# Substitutions in a minibinder against NEDD9-interacting protein with calponin homology and LIM domains

The surface this binder covers centres on one target helix, which runs from leucine, isoleucine and alanine at one end to serines, histidines and a lysine at the other. Nearby loops and the start of another helix border it. The target is NEDD9-interacting protein with calponin homology and LIM domains, and the binder is a helical protein of 67 residues.

Target sequence: MGHHHHHHMGSAGTQEELLRWCQEQTAGYPGVHVSDLSSSWADGLALCALVYRLQPGLLEPSELQGLGALEATAWALKVAENELGITPVVSAQAVVAGSDPLGLIAYLSHFHSAFKSM

Starting binder: MPSLKRLIAILKALKSDPEIRKVLGKEGIEKLFDKAIDEFYRENGHRKRRRLRRIFRAILAELIASS

Folding the sequences together gives this model.
């Protein structure tokens, strides 16, 4: 129900806030639709969009069409580390497989913290 | 060793970025460490899994308590 916002926003609410932030930052990028903190990141395009949002010109999400999910994800993690100083606490393989959702959440939270410090 | 690099990255991020602790909570952080340690042992074949896990959990407990 939509009126649950004033009821309980504990640690799960913090993840919901992170998801909302990710949705806001990636809105409008072609082929990107963030709906969770796991499977909607599997093709790597949402991560590329997030990197582009922090520093336009590093990656164009639409230019990565045709890359495999693992290749796009690995590139986004590498660029974020090298250019933005964001430590990759999750592997590209785990993002694509959805096998480390907590690692992805930690990474996105770290991304969010880096954005706020700019 | 990619798994070792990742363990170090997780420790660095948790030390420098308290928001990760809030987003995951204590239980989420413990699960993240356990998974990363398991991957390290799978990749490198270490046989001191129980001891290393205890050491990392102790470090983690100090990080959580200091925040």

All structures and binding effects here are computed, and none is measured. Each design is built from and compared with the reference, the best design so far, which begins as the starting binder.

## R6F+K35R

What happens when binder R6 becomes phenylalanine and K35 becomes arginine?

The design is predicted to bind far more weakly. In the reference, R6 on helix 1 lies against target V89, hydrogen-bonds to its backbone and forms a salt bridge with target D100. Binder K35 on helix 3 meets target S99 and D100. Phenylalanine can make neither polar contact of R6, a plausible cause, but the variant has no reliable pose and the pair does not separate the substitutions.

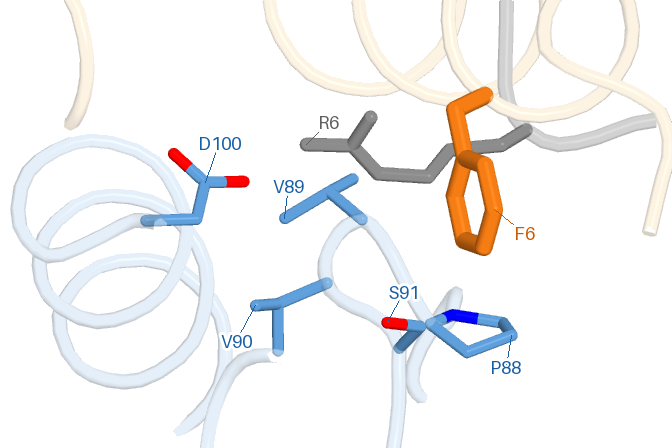
R6F near target V89 and D100, with the old side chain gray, the new one orange and target residues blue. The close-ups each come from a single predicted structure, whose polar contacts are dashed; a bond that most other predictions lack is treated as absent in the text.

## A13M+E19R

How does the binder fare with methionine at 13 and arginine at 19?

It is inferior by the score. On helix 1, A13 touches target H110, and M13 also reaches target V89 and A106. On helix 2, E19 forms a salt bridge with target K116, whereas R19 hydrogen-bonds to target S113 and brings a positive charge near K116. Binder D17 also loses contact with target H110. Repulsion may outweigh the added packing, though either substitution could be responsible.

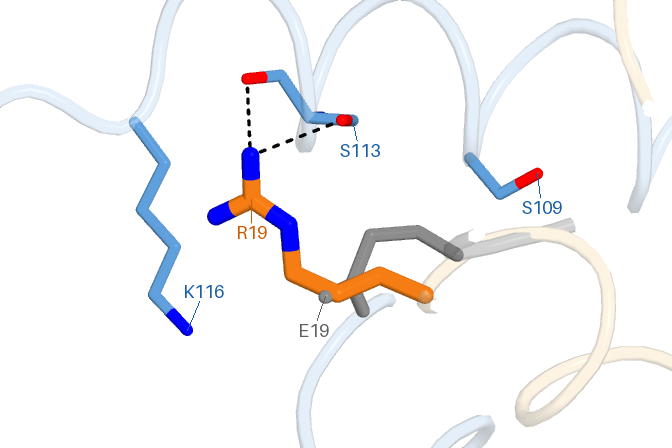
E19R beside target S109, S113 and K116.

## K35N

What does shortening binder K35 to asparagine do?

Predicted binding stays about the same, so the reference stands. K35 hydrogen-bonds to the backbone of target S99 and rests on target D100, while N35 only grazes D100. Binder L32 gains contact with target L102, which may compensate, or the lysine's contacts may simply be worth little.

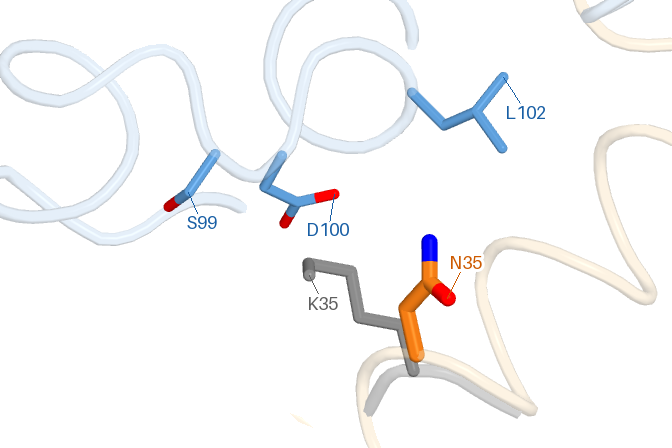
K35N with target S99, D100 and L102.

## R6N+L32H

What follows from putting asparagine at binder position 6 and histidine at 32?

The result is far inferior by the score, and its placement on the target is uncertain. Asparagine lacks the reach and charge that R6 uses at target V89 and D100. On helix 3, histidine adds polarity where L32 brushes target D100, L102, G103 and A106. Both designs lacking R6 fare badly, which implicates the arginine without isolating it.

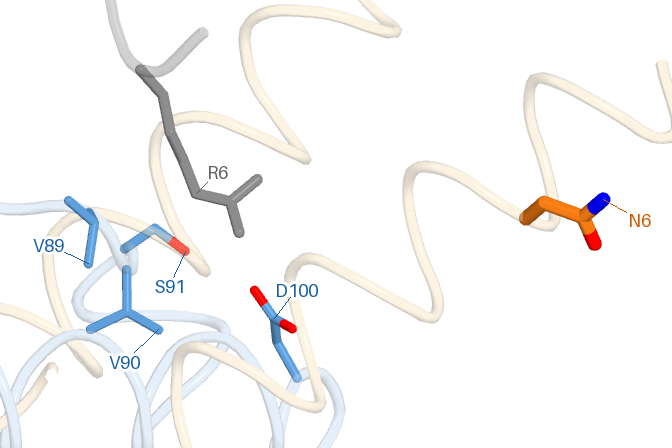
R6N, laid onto the reference pose, near target V89 and D100.

## S16T

Does it matter whether binder position 16 is serine or threonine?

The two are about level by the score, and serine stays. At this position on helix 1, either side chain only skims target H110, so the extra methyl group seems to find little to do.

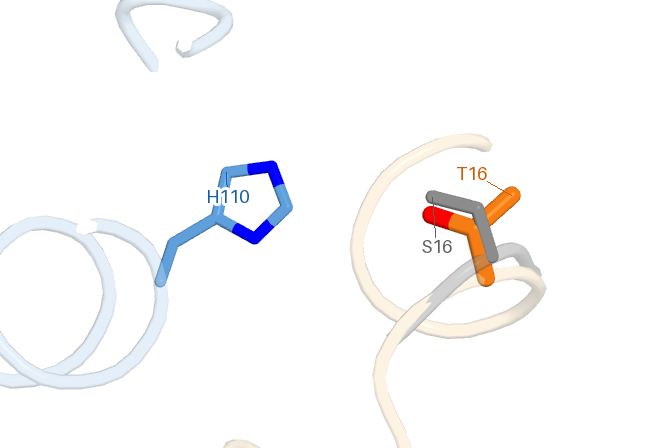
S16T next to target H110.

## L24Y

How does tyrosine serve in place of binder L24?

Much weaker binding is predicted. L24, on helix 2, sits against target I105, pairing two aliphatic side chains. The variant yields no trustworthy pose, but a bulky ring with a polar tip probably fits this spot poorly.

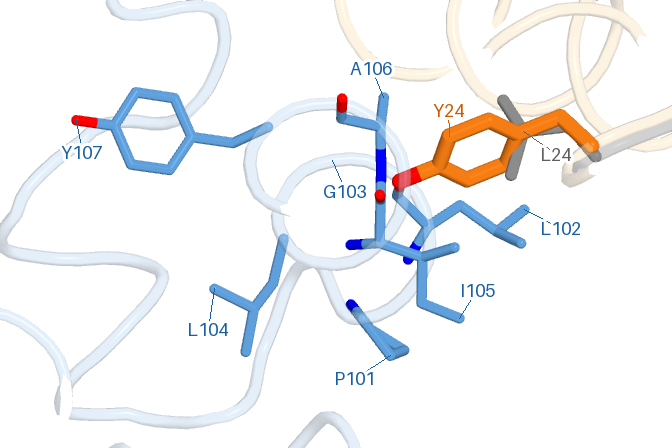
L24Y, laid onto the reference pose, among target L102, I105 and A106.

## E19R+L24M

What if binder E19 becomes arginine while L24 becomes methionine?

This design is predicted to bind far more weakly, with no dependable pose. It replaces both the partner of target K116 and the leucine against target I105. E19R still allows a pose when paired with A13M, so suspicion falls on the longer, unbranched methionine at 24, or on the combination.

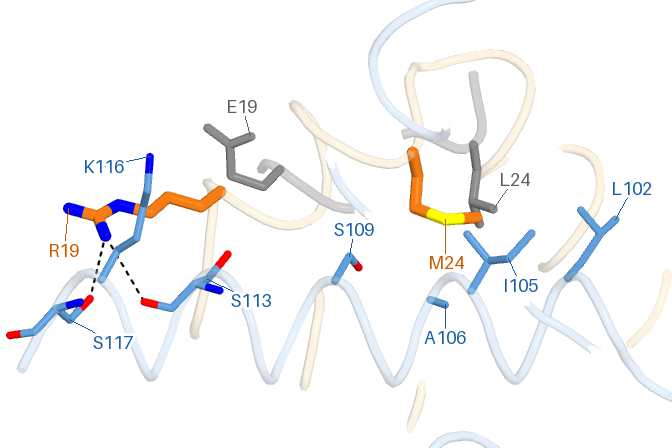
L24M and E19R with target I105, A106, S113 and K116.

## V23H+K31Y

What comes of histidine at binder position 23 together with tyrosine at 31?

By the score, the pair is far inferior. V23 on helix 2 nestles among target T14, Q15 and S109, its backbone hydrogen-bonded to Q15. K31 on helix 3 lies against target L102. Either new ring might crowd its site, but without a credible pose the cause remains open.

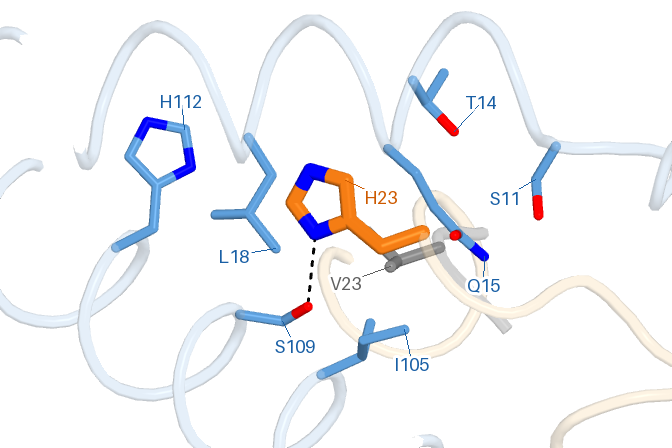
V23H among target T14, Q15, L18 and S109.

## A13V

What is the effect of enlarging binder A13 to valine?

The design is predicted to bind more tightly and becomes the reference. Alanine touches only target H110, whereas valine spans target V89 and H110. Nearby, binder D17 trades its contacts with H110 for packing against target S113 and a salt bridge with target K116, and binder I20 shifts from target A106 to S109. The compact branched side chain probably fills space between the target's loop and helix.

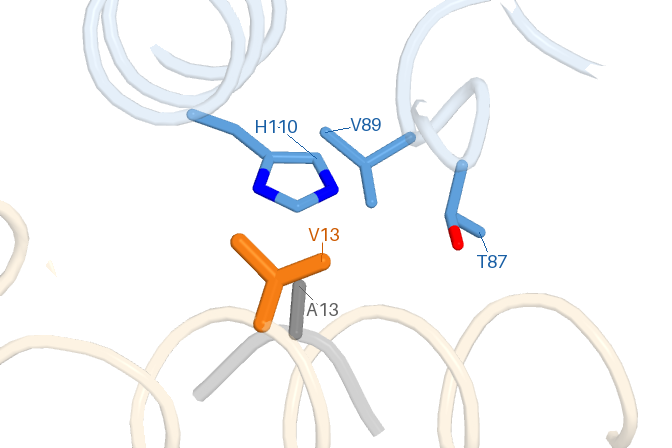
A13V with target T87, V89 and H110.

## K26E

How does the new reference respond when binder K26 becomes glutamate?

Predicted binding weakens, so lysine stays. Neither residue, on helix 3, holds a lasting contact with the target. Elsewhere, binder D17 gives up its salt bridge with target K116 and regains its hydrogen bond to target H110, binder I20 regains target A106, and binder V23 loses target G13. These shifts do not clearly explain the result.

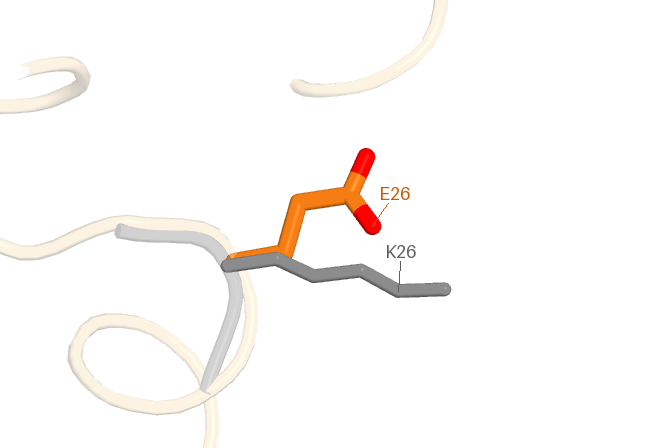
K26E, with no target residue close enough to draw.

## K35R

What does arginine at binder position 35 do on its own?

It leaves predicted binding essentially unchanged and is not carried forward. R35 keeps the lysine's contacts with target S99 and D100 and adds a salt bridge to D100, while binder L32 loses contact with target L102. Although the reference has since changed, this points to R6F as the likely trouble in R6F+K35R.

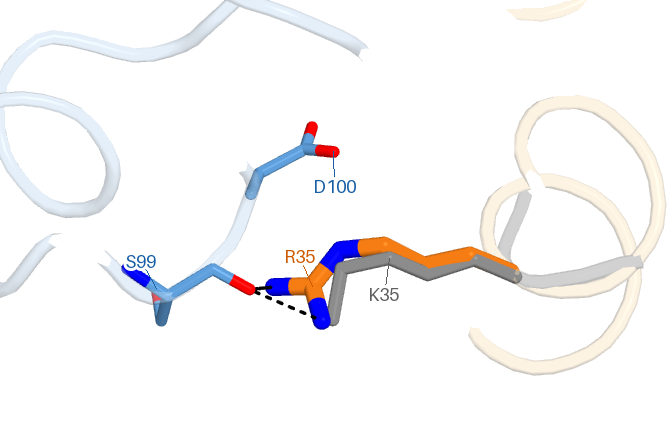
K35R beside target S99 and D100.

## L11I+I20V

What happens when binder L11 becomes isoleucine and I20 becomes valine?

The design is superior by the score, and both substitutions join A13V in the reference. Position 11 on helix 1 has no persistent target contact before or after. I20 touches target S109 and H110, and the smaller V20 adds target A106. Binder D17 recovers its hydrogen bond to H110, losing its packing on target S113 and its salt bridge with target K116. Valine may let the helices settle together, but neither substitution is tested alone.

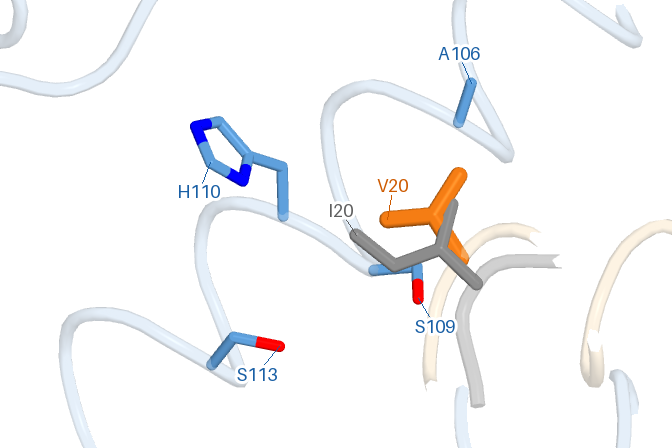
I20V with target A106, S109, H110 and S113.

## E19F

How does phenylalanine compare with glutamate at binder position 19?

The two are expected to bind about equally, and glutamate remains. In this reference, E19 hydrogen-bonds to target H112 and S113. F19 instead lies against target T14, S109 and H112, while binder V23 loses target G13. The new packing appears to offset the lost hydrogen bonds.

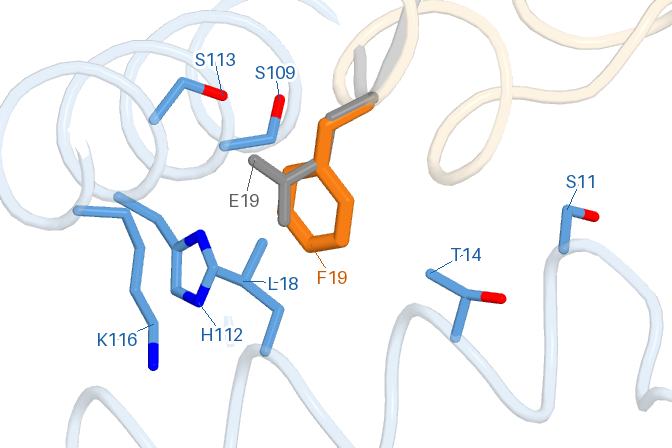
E19F among target T14, S109, H112 and S113.

## D17A

What does trimming binder D17 to alanine do?

The trimmed design is predicted to bind more weakly. From the loop between helices 1 and 2, D17 hydrogen-bonds to target H110 and S113, which alanine hardly reaches. Binder E19 gains packing against S113, apparently too little to replace those bonds.

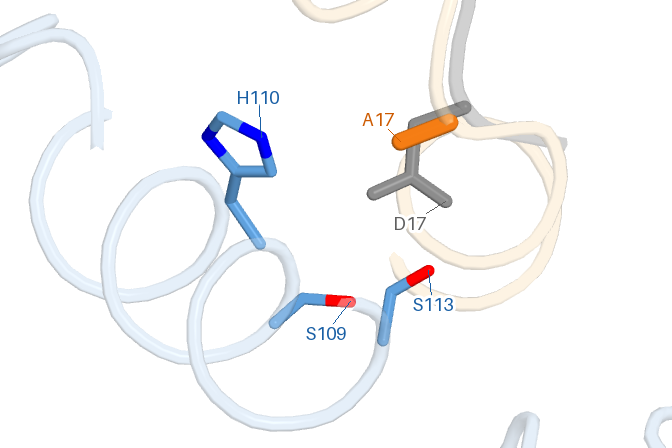
D17A near target S109, H110 and S113.

## L24S

What if binder L24 becomes serine?

The design is far inferior by the score and cannot be placed reliably. Small, polar serine presumably leaves target I105 uncovered. Since tyrosine also fares badly here, the position seems to need both leucine's size and its hydrophobic character.

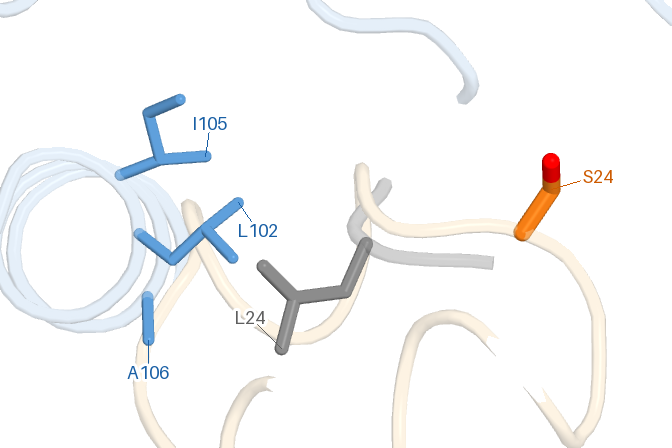
L24S, laid onto the reference pose, with target L102, I105 and A106.

## K22E

What results from turning binder K22 into glutamate?

Predicted binding holds about steady, and the reference is kept. K22 on helix 2 rests against target G13, while E22 only brushes target S11 and T14. This peripheral contact seems to contribute little.

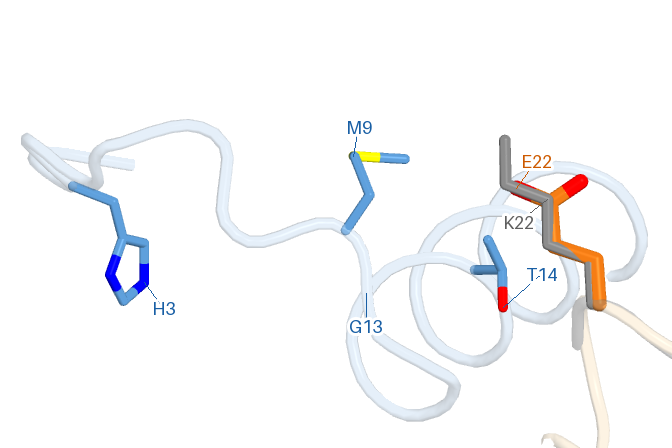
K22E near target G13 and T14.

## I10V

How does the binder fare when I10 is shortened to valine?

It is roughly even by the score, so isoleucine stays. I10 on helix 1 presses against target V89, which V10 scarcely reaches. Binder A9 picks up V89 and binder K22 gains target T14, while binder V23 loses packing against target G13, T14 and Q15. The contacts seem to redistribute at little net cost.

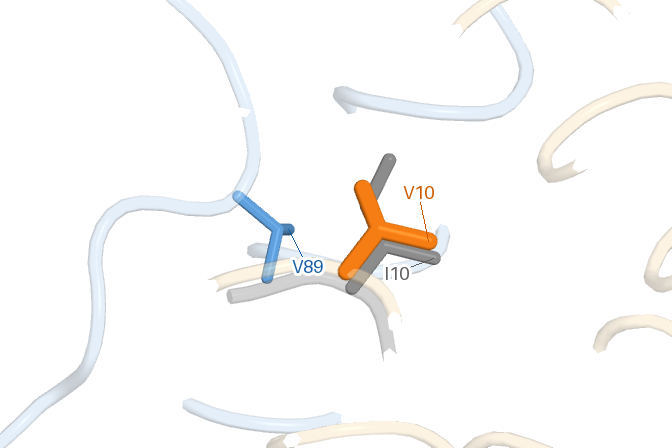
I10V beside target V89.

## The final design and what the target wants

The best design is L11I+A13V+I20V, which is predicted to bind far more tightly than the starting binder.

Final sequence: MPSLKRLIAIIKVLKSDPEVRKVLGKEGIEKLFDKAIDEFYRENGHRKRRRLRRIFRAILAELIASS

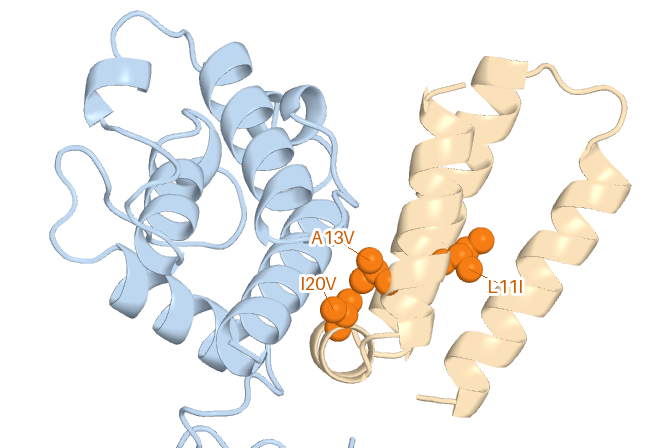
The final complex, with the target pale blue, the binder pale orange and the side chains that differ from the start as orange spheres.

The predictions favor compact aliphatic side chains at the heart of the interface: binder V13 against target T87, V89 and H110; binder V20 against target A106, S109 and H110; and binder L24 against target I105. Binder V23 covers target G13 to Q15 and S109, and binder K31 and L32 cover target L102. Single substitutions support the choices at 13 and 24, while the others rest on paired changes.

Around this core, they favor aspartate at binder position 17, hydrogen-bonded to target H110 and S113, and probably arginine at 6, engaging target V89 and D100. Binder positions 10, 16, 19, 22 and 35 tolerate the single substitutions tried, so an extra contact there need not improve predicted binding.

They disfavor tyrosine or serine at 24, alanine at 17 and, for unclear reasons, glutamate at 26. With less certainty, they also argue against replacing R6, putting arginine at 19 near target K116, or introducing rings at 23 and 31 together.